# Reading an antibody interface on a bacterial MSMEG_0570 family protein

The surface covered by this antibody Fv consists of a helix bearing charged and hydrophobic side chains, the aromatic-rich loop after it, and a neighbouring patch around the N-terminus. It belongs to a bacterial nitrogen starvation response protein of the MSMEG_0570 family.

Target sequence: MPEIYFHVRWPDGVTQRCYSPSTVVEDYLVAGREYELTDFVERSRTALGIAGERVKEKFGFYCTGASDQLAQIERTAVVYAAADGAKVTVESLVNADGSRR

Starting design: VH: QVQLVQSGAEVKKPGSSVKVSCKASGYTFTDYVYEWVRQAPGQGLEWMGIIDAGWNSVDYNQRFKGRVTITADESTSTAYMELSSLRSEDTAVYYCARWYWSDDELEQLWGQGTLVTVSS VL: DIVMTQTPLSLSVTPGQPASISCRSSQSLVNKNGYSSLHWYLQKPGQSPQLLIYEASKRASGVPDRFSGSGSGTDFTLKISRVEAEDVGVYYCMQATQGPHTFGQGTKLEIK

Modelled complex:
């Protein structure tokens, strides 16, 4: 079972369902909070890096889900990098079944 | 009920391939990591590889490199292990196992095993 | 590859008596958080393996408290405080600290 999903809304209103293999993302992203674009990316990078390392500690292999999710976030963030004051909203953090955390 | 059910026993000739299936039911297939382990008659356990079914990320025991392919099919909730260029020493029971984890907990569920016999 | 060495390879125990199985790894299994990804399995006759102990010392769900695991680094022990007839089978240690995951040779436990 994956640990958690975080739903984000990008500056133009596009939404994305993001995966984390660990609940550590709750230490870095808060449901309902708006972040500066660069701050959101840095928090995501830190959280997903830790999450991927926790999977490696349990199974002895690196989970590409965490790194692929981070790459998706980083690619999407480039789309908005030219916009002054671009903000990303973390709408929710949910379990795999959709129930709120 | 949560289950892993493997395909039935197979008899194969040297040089052929076998594909063993491991069908998940009672839970969301892509939420888990699946590993394959084999056991030759009267012998211990040998790890073959592991797949994250949600991301299709795979790690193999290099002893089998080039002969083993592990895949997952979300549409049928089934993990597969294919072993090619079969030899008599590949005669074994092949097991799939599913890992479940949270921050505080690690659990595992095993399939019933699939006997593959390689003989001429 | 990390080599896992079990001792003894065979163990014959009177019912009600304790049993102890040792597992040694060729290199440290301690990860950066201080845990060891060392697991113990029981394979009962004619059955699939089942997880008994994970991360050296944690009992899997449904495993009786007469089973305990201990150790860190390279030396690990599985103990059964009072052996019962249902405990017969082959016990394996396995490391998941790095790929390939590797098992010990197995310890066959019998009742005498």

All structures here are predicted, and the effect of each substitution is inferred from a model's assessment of the interface, not measured. Binder residues carry H: (heavy chain) or L: (light chain), target residues have no prefix, and numbering is sequential along each chain. Every trial modifies the current lead, initially the starting design, and its substitutions are kept only if it ranks higher.

## 1. H:Trp55, H:Asp103 and L:Asn31

Changing H:Trp55 to Leu, H:Asp103 to Gln and L:Asn31 to Ser sends computed binding down. The set removes a large aromatic ring and a negative charge, but neither design is placed reliably on the target, so contacts cannot explain the decline.

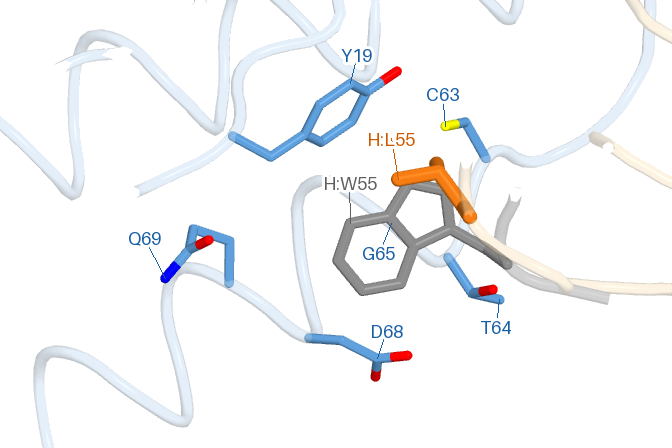
H:Trp55 to Leu near Tyr19, Cys63 and Gly65, with the old side chain gray, the new one orange and target residues blue. The close-ups each come from a single predicted structure, whose polar contacts are dashed; the text counts only contacts that most of the models share.

## 2. H:Val33, H:Trp101 and H:Leu106

With H:Val33 to Pro, H:Trp101 to Met and H:Leu106 to Ile, the variant ranks lower. Proline restricts the backbone and methionine lacks tryptophan's flat face, but the binding geometry is too uncertain to blame either.

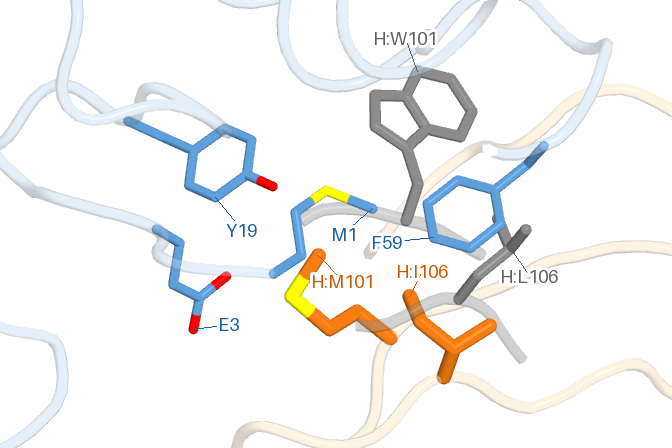
H:Trp101 to Met and H:Leu106 to Ile near Met1 and Phe59, with the old binder overlaid on the new pose.

## 3. H:Tyr32, H:Ser102 and L:Asn31

Combining H:Tyr32 to Ile, H:Ser102 to Arg and L:Asn31 to Met is predicted to be damaging. Again there is no dependable complex to interpret.

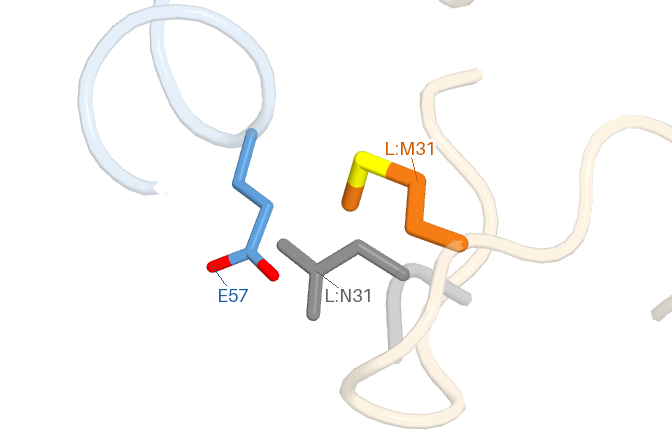
L:Asn31 to Met, shown with Glu57.

## 4. H:Val33, H:Tyr100 and L:Ser37

After H:Val33 to Thr, H:Tyr100 to Phe and L:Ser37 to Arg, computed binding goes down. The pose stays unresolved, leaving the cause open, and the starting design remains the current lead.

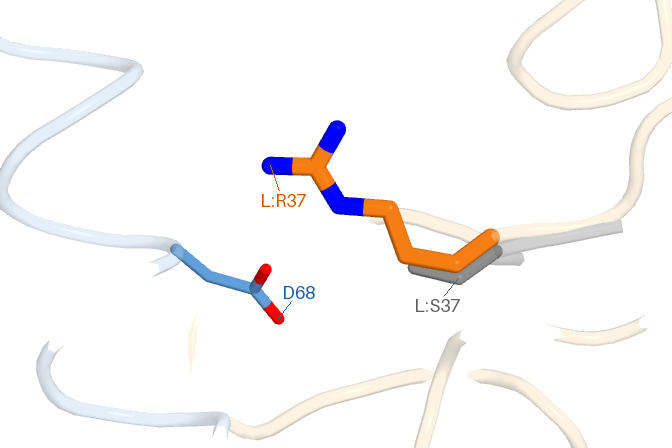
L:Ser37 to Arg near Asp68, with the old binder overlaid on the new pose.

## 5. H:Tyr32, H:Asp52 and H:Leu106

The variant carrying H:Tyr32 to Ile, H:Asp52 to Ile and H:Leu106 to Ile ranks higher and becomes the current lead.

A well-defined complex now appears. H:Ile32 rests against Glu3 and Pro21, H:Ile106 against Lys58, and H:Ile52, in CDR-H2, against Val55, Phe61 and Cys63. Burying aspartate among those nonpolar residues would cost it its hydration without offering a partner charge. That makes H:Ile52 a plausible contributor, although the trial does not isolate it.

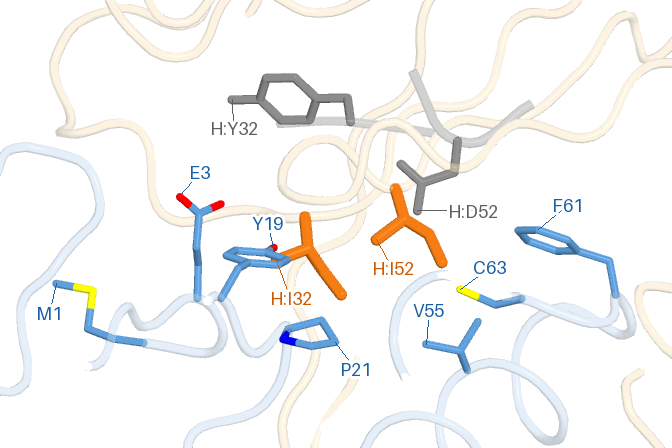
H:Asp52 to Ile and H:Tyr32 to Ile, with Glu3, Pro21, Val55, Phe61 and Cys63.

## 6. H:Gly54, H:Trp55 and L:Gln98

Substituting H:Gly54 to Ile, H:Trp55 to Leu and L:Gln98 to Thr drives computed binding sharply down.

In the current lead, H:Trp55 spans Tyr19, Pro21, Cys63, Gly65 and Ala66 and hydrogen-bonds to the Tyr19 backbone, while the other two residues only graze the target. The variant has no reliable pose. Leucine probably cannot cover so broad a patch, and replacing glycine may also strain CDR-H2.

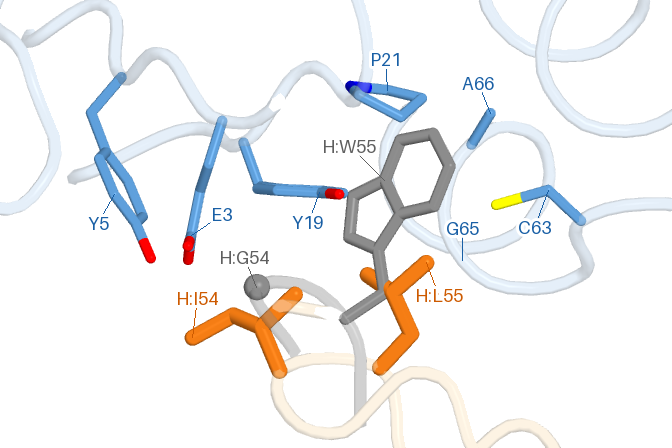
H:Trp55 to Leu and H:Gly54 to Ile, with Tyr5, Tyr19, Pro21 and Cys63.

## 7. H:Phe29, H:Ile32 and H:Val33

In CDR-H1, H:Phe29 to Tyr, H:Ile32 to Leu and H:Val33 to Pro are together predicted to be severely damaging.

Beforehand, H:Phe29 meets Ala96, H:Ile32 meets Glu3 and Pro21, and H:Val33 meets Phe59; afterwards, the placement is uncertain. Both variants containing H:Pro33 rank lower, suggesting, without proving, that proline distorts this loop.

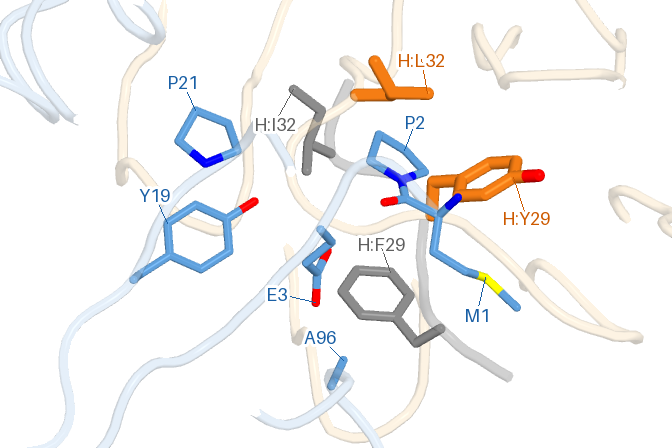
H:Phe29 to Tyr and H:Ile32 to Leu near Glu3, Pro21 and Ala96, with the variant overlaid on the earlier pose.

## 8. H:Ile52 and H:Ser57

With H:Ile52 to Phe and H:Ser57 to Gln, computed binding goes up strongly, and both pass into the current lead.

H:Phe52 keeps Val55 and Phe61 and trades Cys63 for Phe59, forming an aromatic cluster. Where serine scarcely reached the target, the longer H:Gln57 lies against Thr64 and hydrogen-bonds to its side chain and to the backbones of Tyr62 and Thr64. Either substitution could supply the gain.

Elsewhere, H:Asp31 engages the target's N-terminus, H:Ile32 leaves Glu3, and H:Trp55 loses Ala66 and its hydrogen bond to Tyr19.

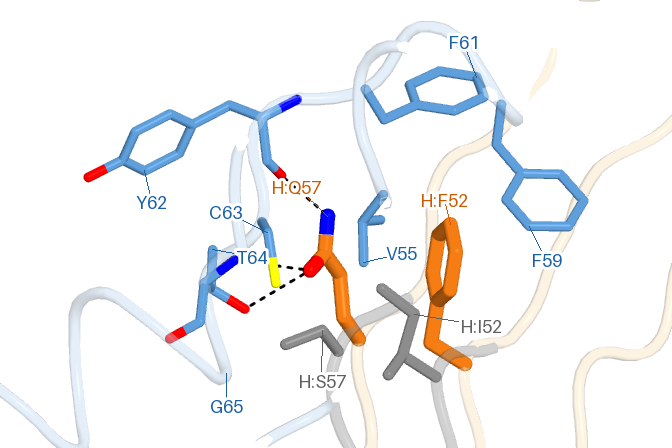
H:Ser57 to Gln and H:Ile52 to Phe, with Val55, Phe59, Phe61, Tyr62 and Thr64.

## 9. H:Phe29, H:Asp31 and H:Phe52

A design with H:Phe29 to Trp, H:Asp31 to Ile and H:Phe52 to Gly ranks far lower.

H:Trp29 reaches Asp97, and H:Ile31 touches Pro2, Glu3 and Pro21 but lacks aspartate's hydrogen bond to the Glu3 backbone. Glycine vacates the space beside Val55, Phe59 and Phe61, while H:Trp47 and H:Asp59 also lose Phe61. The new contacts apparently cannot compensate for a hollowed centre.

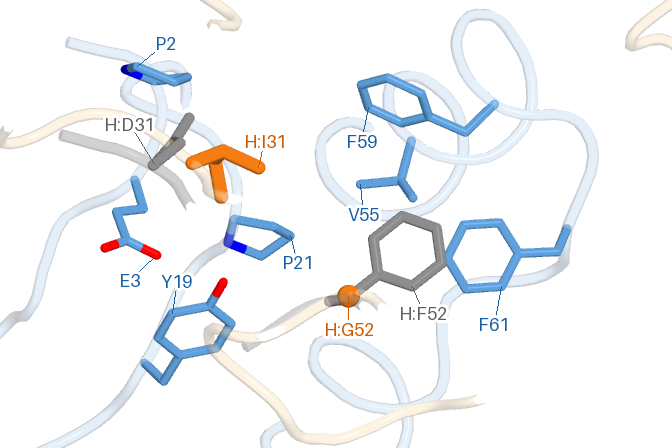
H:Asp31 to Ile and H:Phe52 to Gly, with Pro2, Glu3, Val55, Phe59 and Phe61.

## 10. H:Asp31, H:Ile50 and H:Phe52

Changing H:Asp31 to Tyr, H:Ile50 to Leu and H:Phe52 to His takes computed binding steeply down.

In the current lead, H:Ile50 and H:Phe52 both press on Phe59 and Phe61; the variant cannot be positioned with confidence. Altered branching and a more polar ring may suit this patch poorly, and tyrosine may crowd the target's N-terminus.

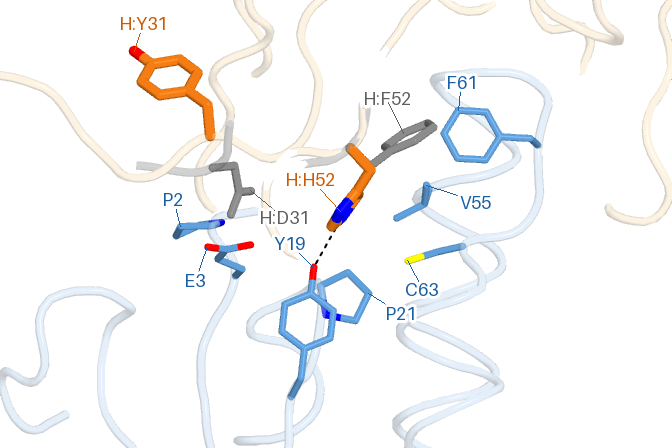
H:Asp31 to Tyr and H:Phe52 to His, with Pro2, Glu3, Val55 and Phe61.

## 11. H:Gly54, H:Gln57 and L:His101

Together, H:Gly54 to Asn, H:Gln57 to Thr and L:His101 to Trp are predicted to be very damaging.

H:Asn54 stays marginal, and L:Trp101 preserves histidine's contacts with Phe59 and Phe61. H:Thr57 still hydrogen-bonds to Thr64 but seems too short to reach the target backbone. Packing also suffers, as H:Ile50 loses Phe59 and H:Phe52 loses Val55, so several causes are possible.

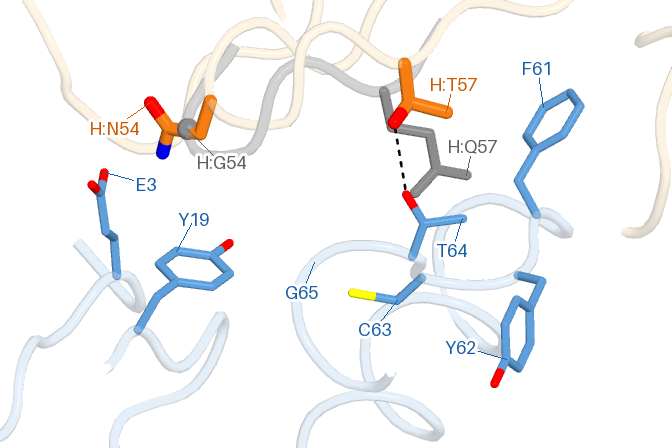
H:Gln57 to Thr and H:Gly54 to Asn, with Glu3, Tyr19, Tyr62 and Thr64.

## 12. H:Phe29, H:Trp101 and L:Asn31

The set H:Phe29 to Pro, H:Trp101 to Phe and L:Asn31 to Arg is predicted to be tolerated, ranking about level with the current lead, which stays.

Neither H:Phe29 nor H:Pro29 holds a stable contact, and H:Phe101 covers Met1, Lys58 and Phe59 as tryptophan does. L:Arg31 gains a hydrogen bond to the Lys56 backbone, perhaps offset by repulsion between their positive charges.

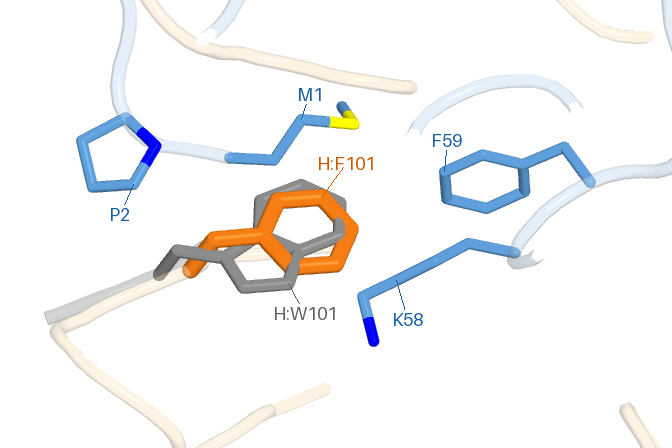
H:Trp101 to Phe, with Met1, Pro2, Lys58 and Phe59.

## 13. L:Tyr35 and L:His101

With L:Tyr35 to Lys and L:His101 to Ile, the design ranks much lower.

L:Tyr35 lies along Lys58 and hydrogen-bonds to it, whereas the lysine makes no lasting contact, possibly through charge repulsion. L:Ile101 retains Phe61 but loses Phe59, and its hydrocarbon side chain cannot replace histidine's hydrogen bond to that residue's backbone. Some heavy-chain contacts with Met1 and Glu3 disappear too.

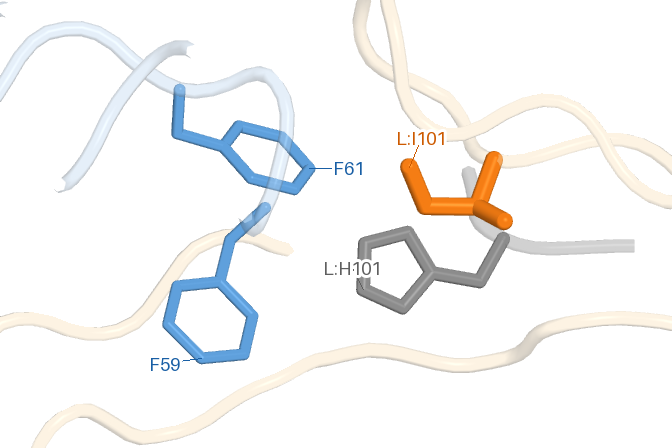
L:His101 to Ile, with Phe59 and Phe61.

## 14. H:Phe29, H:Asp31 and H:Ile32

Combining H:Phe29 to Lys, H:Asp31 to Ser and H:Ile32 to Tyr is predicted to be advantageous, and all three join the current lead.

H:Ser31 exchanges aspartate's contacts for a backbone-to-backbone hydrogen bond with Met1 and removes a negative charge beside Glu3. H:Lys29 has no consistent partner, and the restored H:Tyr32 only brushes Met1. Relief of repulsion is a reasonable inference, though trials 9 and 10 show that removing this charge guarantees nothing.

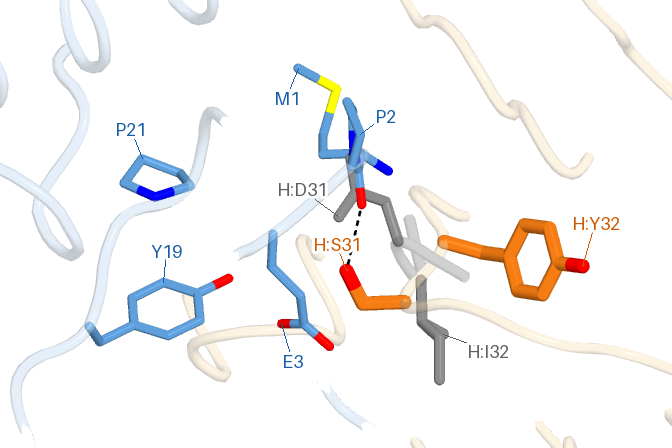
H:Asp31 to Ser and H:Ile32 to Tyr, with Met1, Pro2 and Glu3.

## 15. H:Val33, H:Gly54 and H:Gln57

After H:Val33 to Ile, H:Gly54 to Ala and H:Gln57 to Asp, computed binding goes far down.

H:Ile33 keeps Phe59 but loses Met1, while H:Ala54 rests on Tyr19. H:Asp57 bonds to the Thr64 side chain but not to the target backbone. This echoes trial 11 and suggests that glutamine's length and amide donor matter.

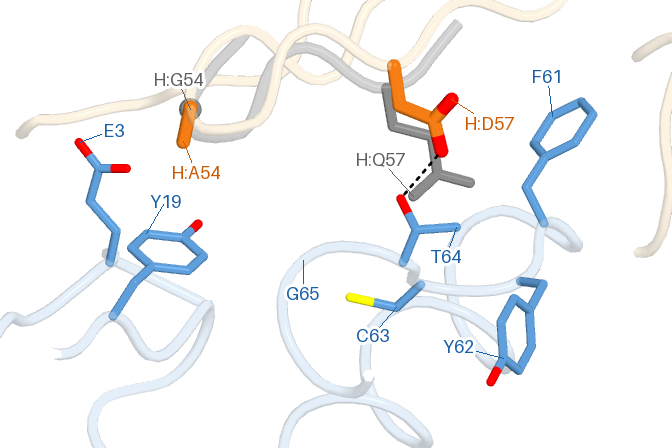
H:Gln57 to Asp and H:Gly54 to Ala, with Tyr19, Tyr62 and Thr64.

## 16. H:Trp55, H:Trp101 and H:Asp103

The variant bearing H:Trp55 to Ser, H:Trp101 to Tyr and H:Asp103 to Ile ranks far lower.

Of the broad patch beneath H:Trp55, serine retains only Tyr19. H:Ile103 forfeits the salt bridge to Arg54, and H:Phe52 loses Phe61. H:Tyr101 still covers Lys58 and Phe59, though without the backbone hydrogen bond to Lys58, so the other two substitutions seem the likelier causes.

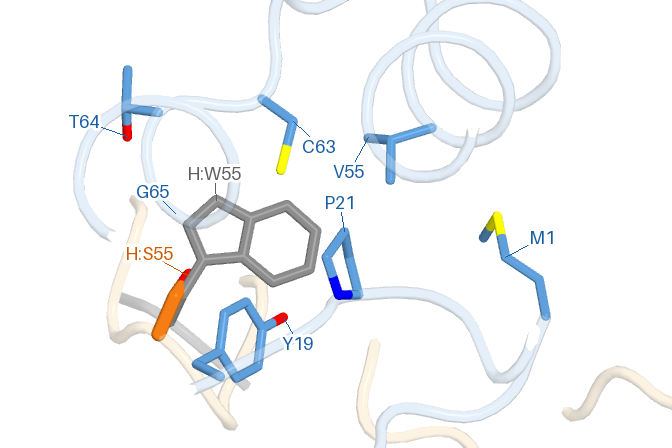
H:Trp55 to Ser, with Met1, Tyr19, Pro21, Val55 and Cys63.

## The resulting design

The design from trial 14 ranks highest, far above the start, with a confidently predicted interface. Its net substitutions are H:Phe29 to Lys, H:Asp31 to Ser, H:Asp52 to Phe, H:Ser57 to Gln and H:Leu106 to Ile.

Final design: VH: QVQLVQSGAEVKKPGSSVKVSCKASGYTKTSYVYEWVRQAPGQGLEWMGIIFAGWNQVDYNQRFKGRVTITADESTSTAYMELSSLRSEDTAVYYCARWYWSDDEIEQLWGQGTLVTVSS VL: DIVMTQTPLSLSVTPGQPASISCRSSQSLVNKNGYSSLHWYLQKPGQSPQLLIYEASKRASGVPDRFSGSGSGTDFTLKISRVEAEDVGVYYCMQATQGPHTFGQGTKLEIK

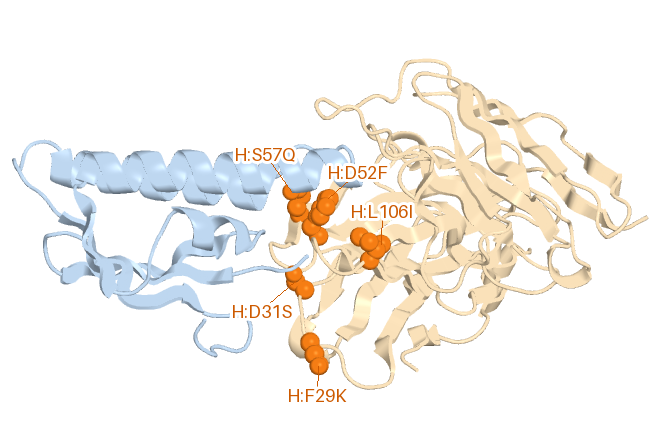
The final complex, with the target pale blue, the binder pale orange and side chains that differ from the start as orange spheres.

## What this target wants from a binder

Because substitutions always come in groups here, preferences at single positions are inferences. The predictions favor a largely hydrophobic enclosure for Phe59 and Phe61, built from an aromatic H:Phe52 with H:Val33, H:Trp47, H:Ile50, H:Trp99 and H:Trp101, the last of which appears to accept phenylalanine. Beside it, they favor the broad ring of H:Trp55 across Tyr19, Pro21 and Cys63.

Around this core, they favor well-matched polar groups: the long amide of H:Gln57 for the Tyr62 and Thr64 backbones, L:His101 for the Phe59 backbone, and an acidic H:Asp103 opposite Arg54. Near Glu3, they prefer the small, neutral H:Ser31.

They argue against charged, polar or tiny replacements for H:Phe52, against shrinking H:Trp55 or H:Gln57, and against proline in place of H:Val33 or lysine in place of L:Tyr35. H:Gly54 is also best left alone, since every variant that replaces it ranks far lower.